A phenylalanine on a loop, set beside a cluster of helical leucines, was the most distinctive residue of the binding site on the target, a DsrE/DsrF-like family protein from Fusobacterium. The binder was a helical miniprotein of 93 residues.

Target sequence: MKKDLAALLQNNPEFDLSICKILNDKQLESLENNIVLFLHGKTLDMGTKDLSILLLKELLCSLSQQELLPKTIILSQKTVLCNQRESEFLHFFRLLEQKNIEILTCKTSAEYYKINKNIPIGHFASMEEIIEKLFHASKIIQW

Starting binder sequence: SRDKKMAALMMRTILRLIKEAAPNLSDIVYEQRKAADKLAFSGAPLEEIVNILNKYHKLLKDIEKGKIKDPKEQEKIGKEILKESKKLLKENN

Folding the sequences together gives this model.
Amino acid sequence: MKKDLAALLQNNPEFDLSICKILNDKQLESLENNIVLFLHGKTLDMGTKDLSILLLKELLCSLSQQELLPKTIILSQKTVLCNQRESEFLHFFRLLEQKNIEILTCKTSAEYYKINKNIPIGHFASMEEIIEKLFHASKIIQW
Amino acid sequence: SRDKKMAALMMRTILRLIKEAAPNLSDIVYEQRKAADKLAFSGAPLEEIVNILNKYHKLLKDIEKGKIKDPKEQEKIGKEILKESKKLLKENN
Repeated sequence: MKKDLAALLQNNPEFDLSICKILNDKQLESLENNIVLFLHGKTLDMGTKDLSILLLKELLCSLSQQELLPKTIILSQKTVLCNQRESEFLHFFRLLEQKNIEILTCKTSAEYYKINKNIPIGHFASMEEIIEKLFHASKIIQW
Repeated sequence: SRDKKMAALMMRTILRLIKEAAPNLSDIVYEQRKAADKLAFSGAPLEEIVNILNKYHKLLKDIEKGKIKDPKEQEKIGKEILKESKKLLKENN
């Protein structure tokens, strides 16, 4: 006899059902869409740094207001600098993480820029893990 | 299935709360997030996924209530649940 999720959770009366109240169909759609936002910040190296910083802030701010979101955001190259305790970008990434977006920081890039191992947002990812995310993505958006 | 995907989202939320309450569990939480996402799209029965969800929920509540204060004991419990998740994924993938 198959039981649905609600029936199975009722078998554990100590389960805090308030967790269920936060989740909605839009979050399910984001998980199913498997969209990867790949942030590499190449323009930060080309002398348009002030504009690139402004546009990245605007992107993250606007993204945090959307209902349909990427499943995964990958920080690579100079964008890993956004994942430091004093970064002005942390507020945006915390909001996105609270919406269950997976935020991964390229380990190789972080080592190159000497990022503290105790990153405030998400987790480090190896190049192997990054390639796996990219190859299984239904859509890759590069910024 | 929809229920399996919802269980995975519930697990993501619980795991984020565990990381906030016990930062020493960050690596275990990350590995479990990867396993949970894979389990949601695998052949694993919903009942087994919910069993894992219930175990992380209990770990979170035990940490919040101060029932498990030793970081090493927290890590031991987290590693045991992660091992169970990886075995389940291997059996159903």

Each variant carried one edit to the binder and was compared with the working design, the best obtained up to that point. All structures and outcomes described here were predicted by computation, and none was tested by experiment.

## Variant 1: K38G

K38G, in binder helix 2, left predicted binding essentially unchanged and was not kept. The lysine had only grazed target E132, and glycine made no persistent contact, so there was probably little to lose.

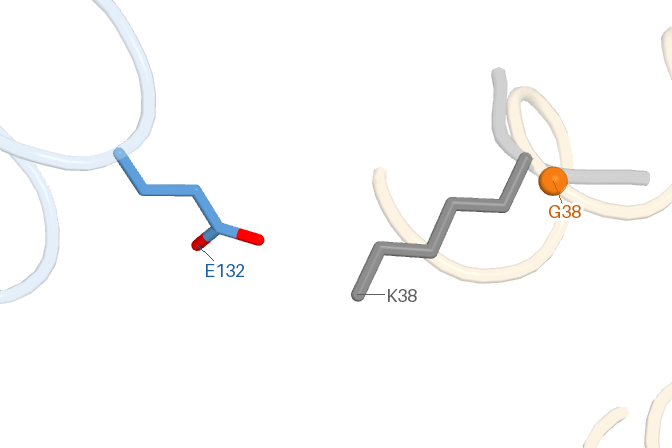
K38G near target E132, with the old side chain in gray, the new in orange and target residues in blue. Each close-up shows one of several predicted models, with close polar atoms joined by dashes; only those that persist from model to model count as bonds in the text.

## Variant 2: D27T

The calculation was indifferent to D27T in helix 2, and the aspartate stayed. Threonine gave up a hydrogen bond to target H123 and formed nothing lasting in its place, which suggested that this bond contributed little.

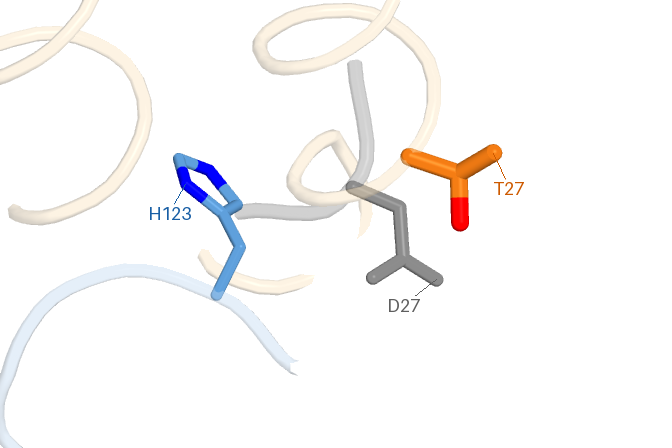
D27T beside target H123.

## Variant 3: S26N

At the neighboring position, S26N had a neutral predicted effect and was set aside. Serine had brushed target H123, and the longer asparagine reached G122 as well, but engaged neither target residue firmly.

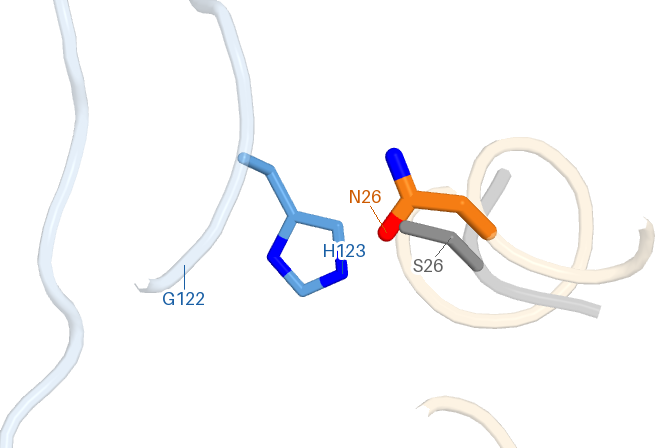
S26N with target G122 and H123.

## Variant 4: D3Y

D3Y, near the start of helix 1, was strongly disfavored by the calculation and discarded. The aspartate had rested against target L5 and hydrogen-bonded to its backbone. With tyrosine, the binder could not be placed reliably, so no new contacts could be read. A short carboxylate is well suited to accepting a backbone hydrogen bond, and a bulky ring plausibly could not fit the same space.

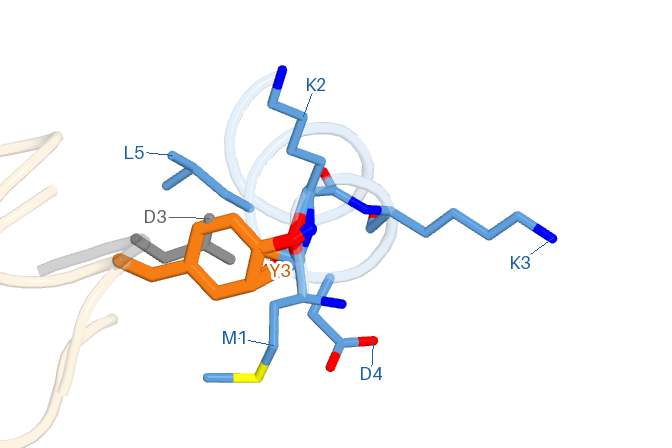
D3Y with target residues M1 to L5.

## Variant 5: L46F

Predicted binding was much weaker with L46F in helix 3, and leucine was retained. It had fitted against target D4, L5 and L8, whereas the phenylalanine variant gave no dependable binding arrangement. The larger, more rigid side chain may have crowded the target's N-terminal segment.

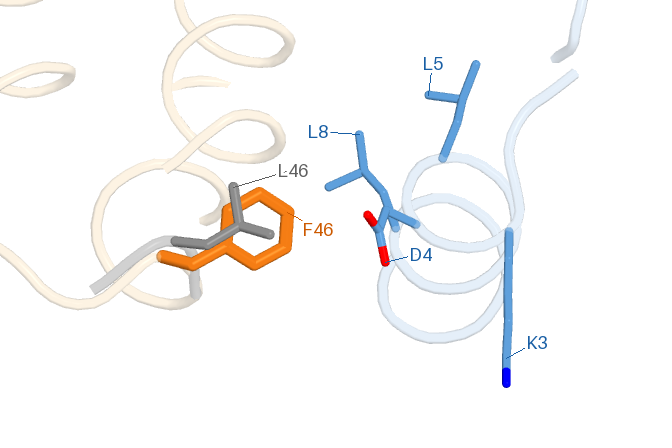
L46F among target K3, D4, L5 and L8.

## Variant 6: R12E

The charge reversal R12E in helix 1 made no appreciable difference to the prediction and was not adopted. Arginine had lain against target N100 and bonded to its backbone, but also sat near the like charge of target K71. Glutamate only skimmed target L31, K71 and N100. Elsewhere, binder D37 gained a salt bridge to target K71, and binder R16 a hydrogen bond to target N100. Gains and losses may have canceled.

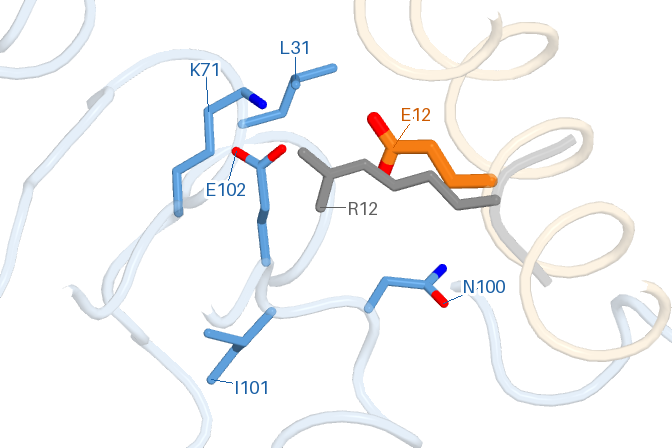
R12E with target L31, K71 and N100 to E102.

## Variant 7: K5A

K5A in helix 1 was neither favored nor disfavored by the calculation, so the working design kept its lysine. Alanine lost the salt bridge to target E32 and most of the packing against target L31 and E32. Salt bridges open to water often yield little net energy, which could explain this tolerance.

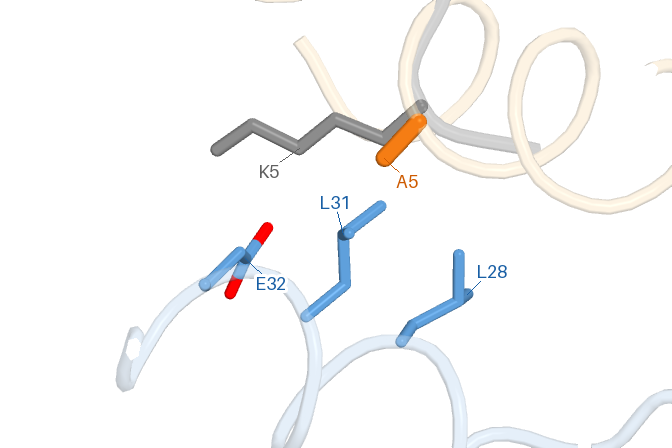
K5A facing target L28, L31 and E32.

## Variant 8: N54F

N54F in helix 3 gave stronger predicted binding and became the working design. Asparagine had contacted only target N12, to which it was hydrogen-bonded. Phenylalanine gave up that bond but remained against N12 and extended to target L9 and F15. Covering these nonpolar side chains with an aromatic ring probably outweighed the lost polar interaction. Helix 1 adjusted as well: binder M10 exchanged target F15 for L5, and binder I14 lost contact with target I19.

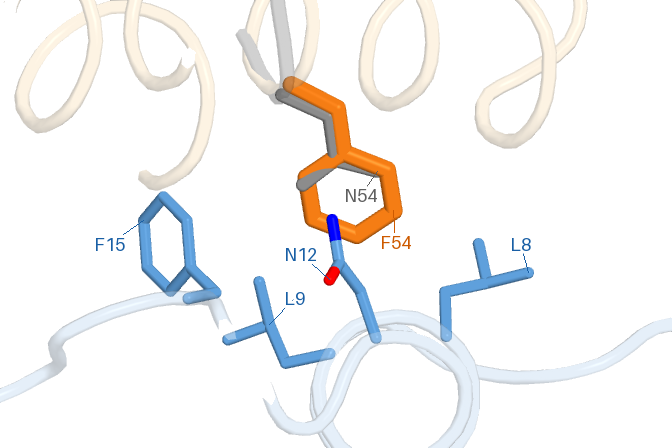
N54F with target L8, L9, N12 and F15.

## Variant 9: Y56L

The predicted effect of Y56L in helix 3 was negligible, and the edit was dropped. Neither side chain held a stable contact with the target. Binder I14 gained packing against target I19, and binder H57 against target D16, without evident benefit.

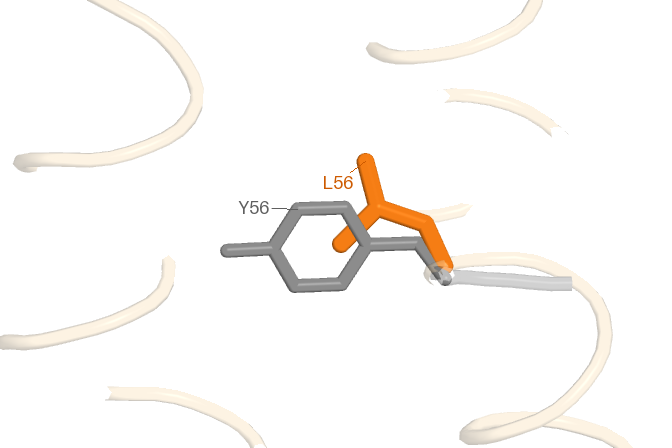
Y56L, with no target residue near enough to be drawn.

## Variant 10: R16A

R16A in helix 1 had a negative predicted effect and was rejected. The long arginine side chain had lain along target E97 and Q98, which alanine could not reach. The salt bridge between binder R33 and target E102 also disappeared, so the cost may have been partly indirect.

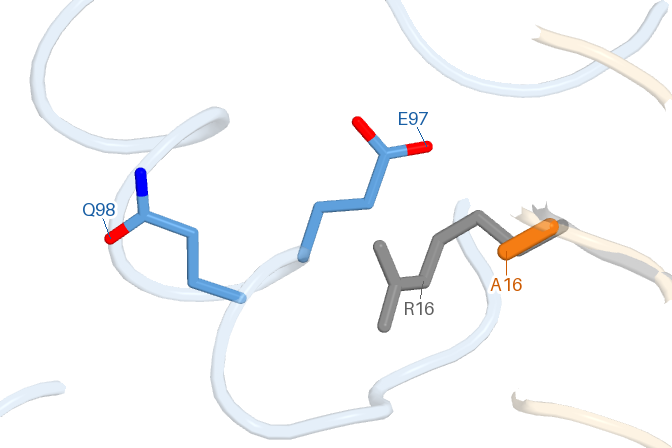
R16A opposite target E97 and Q98.

## Variant 11: Y30R

The calculation disfavored Y30R in helix 2, and tyrosine stayed. Its ring had covered target L104, H123 and E129, with a hydrogen bond to E129. Arginine kept the H123 contact, formed a salt bridge with E129 and bonded to the backbone of target F124, but no longer covered L104. Binder D27 lost its bond to target H123, while the like-charge pairing of binder E31 with target E129 was relieved. Better charge matching apparently did not compensate for the loss of aromatic packing.

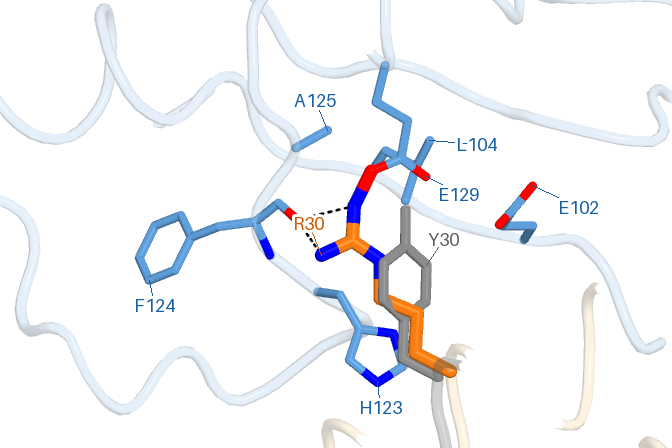
Y30R with target L104, H123, F124 and E129.

## Variant 12: F54T

With F54T, predicted binding was weaker, and the working design retained phenylalanine. Threonine still met target N12 and F15 but fell short of L9, as asparagine had, supporting the inference that reach across this nonpolar patch mattered. Helix 2 contacts also shifted and may have contributed: binder D27 and Y30 lost hydrogen bonds to target H123 and E129, respectively, while binder S26 and R33 gained bonds to target H123 and N100.

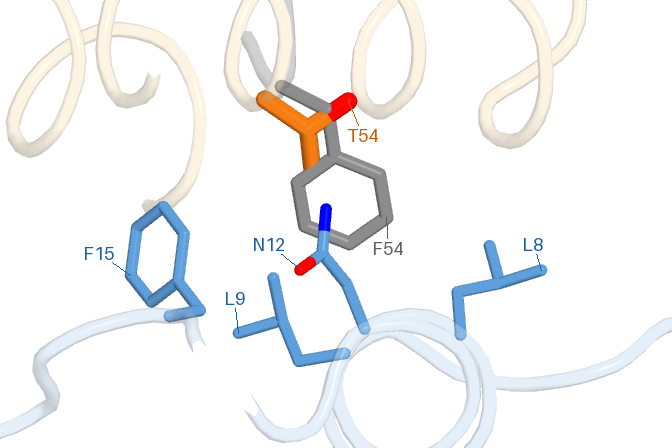
F54T beside target L8, L9, N12 and F15.

## Variant 13: V50Y

V50Y in helix 3 had a large negative predicted effect and was discarded. Valine had contacted target L8, and tyrosine reached target L5 too. However, binder M10 shifted from target L5 and L9 to F15, among other rearrangements. The large ring probably intruded on an already filled hydrophobic cluster, so that its added contact came at the expense of the surrounding fit.

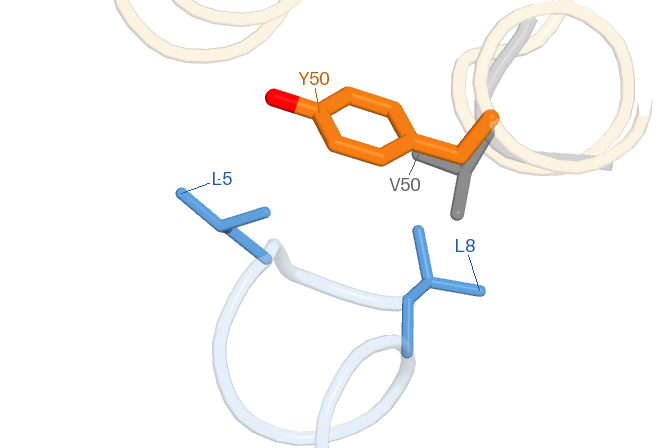
V50Y against target L5 and L8.

## Variant 14: R12M

R12M was favored by the calculation and joined N54F in the working design. Methionine only lightly touched target L31 and N100, giving up arginine's bond to the N100 backbone but removing the positive charge near target K71. Binder D37 formed a salt bridge with K71, and both binder R33 and the backbone of binder L9 gained hydrogen bonds to target N100.

Charge relief alone was an insufficient explanation, because R12E had allowed the same salt bridge without benefit, albeit before N54F was present. An uncharged side chain may have let neighboring residues settle more favorably around target N100, although the contacts did not establish this.

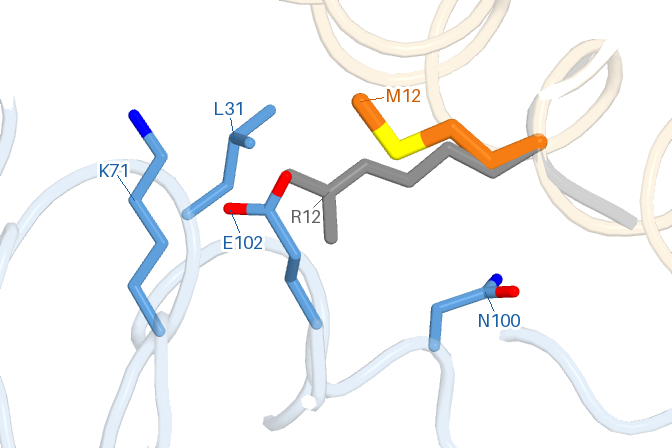
R12M with target L31, K71, N100 and E102.

## Variant 15: L46V

L46V left predicted binding about the same and was not carried forward. Valine kept the contact with target L8 but lost those with D4 and L5. Taken with L46F, this suggested that the position tolerated a smaller aliphatic residue far more readily than an aromatic one.

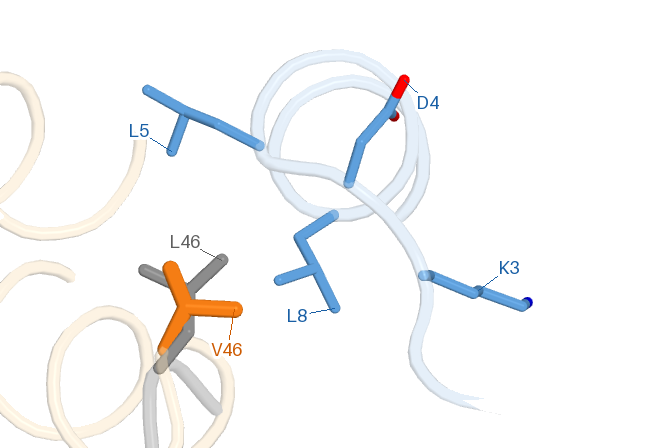
L46V near target K3, D4, L5 and L8.

## Variant 16: I14V

The calculation showed no clear preference for I14V in helix 1, and isoleucine remained. Valine lay against target I19 instead of F15, an apparently even exchange of hydrophobic partners.

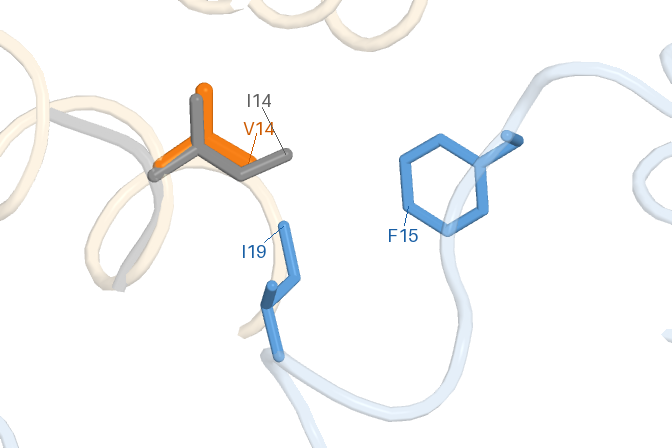
I14V with target F15 and I19.

## Variant 17: K5Q

K5Q was neutral in the prediction and was not kept. Glutamine preserved packing against target L31 but lost the interactions with target E32, and binder R2 no longer rested on target L28. As with K5A, the salt bridge appeared dispensable.

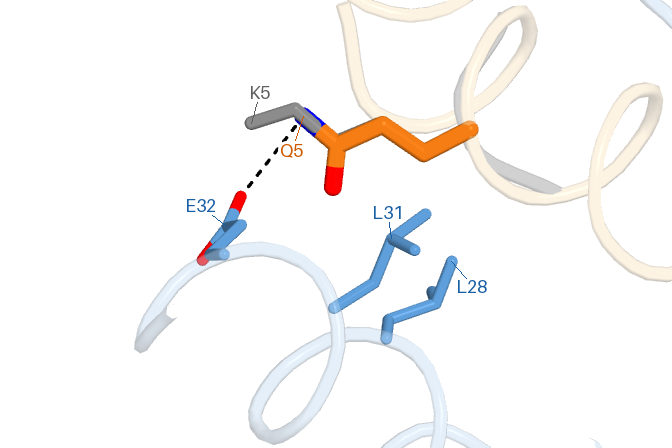
K5Q alongside target L28, L31 and E32.

## Variant 18: E47R

Predicted binding was little altered by E47R in helix 3, so glutamate was retained. Both side chains leaned on target L8, suggesting that charge mattered little here. A new contact between binder F41 and target E32 brought no discernible advantage.

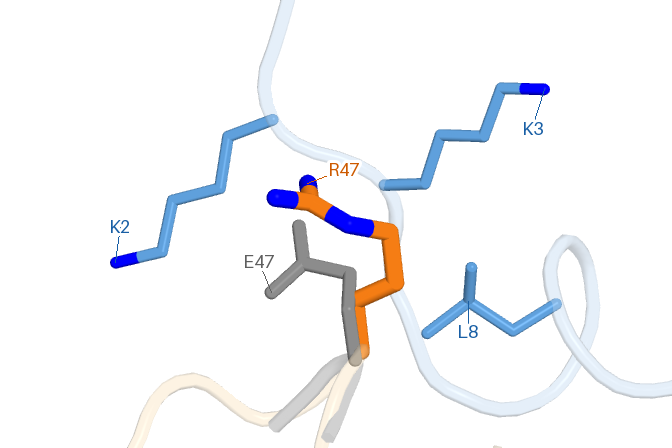
E47R near target K2, K3 and L8.

## The resulting design

The best design overall was R12M+N54F. The calculation strongly favored it over the starting binder, and its interface was modelled with confidence.

Final binder sequence: SRDKKMAALMMMTILRLIKEAAPNLSDIVYEQRKAADKLAFSGAPLEEIVNILFKYHKLLKDIEKGKIKDPKEQEKIGKEILKESKKLLKENN

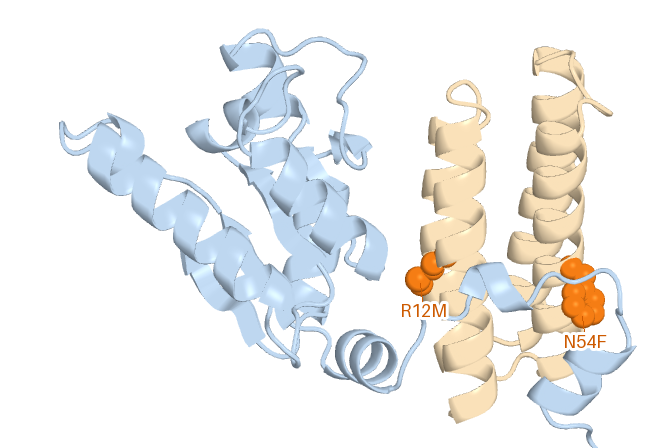
The final complex, with the target in pale blue, the binder in pale orange and the R12M+N54F side chains as orange spheres.

The predictions favored a closely fitted hydrophobic center. Binder M6, L9 and M10 covered the target's leucine-rich surface, while helix 3 did best with a large nonpolar ring at position 54 spanning target L9, N12 and F15. Toward the edges, the preferred binder residues were an aromatic at position 30 against target L104 and H123, a long side chain such as arginine at 16 along target E97 and Q98, and uncharged methionine at 12 near target K71 and N100.

Around target L5 and L8, the predictions favored compact binder side chains: aspartate at position 3, leucine or valine at 46, and valine at 50. Aromatic residues at these three positions were the changes most clearly to be avoided. By contrast, the polar contacts of binder K5 and D27 could each be given up at little predicted cost.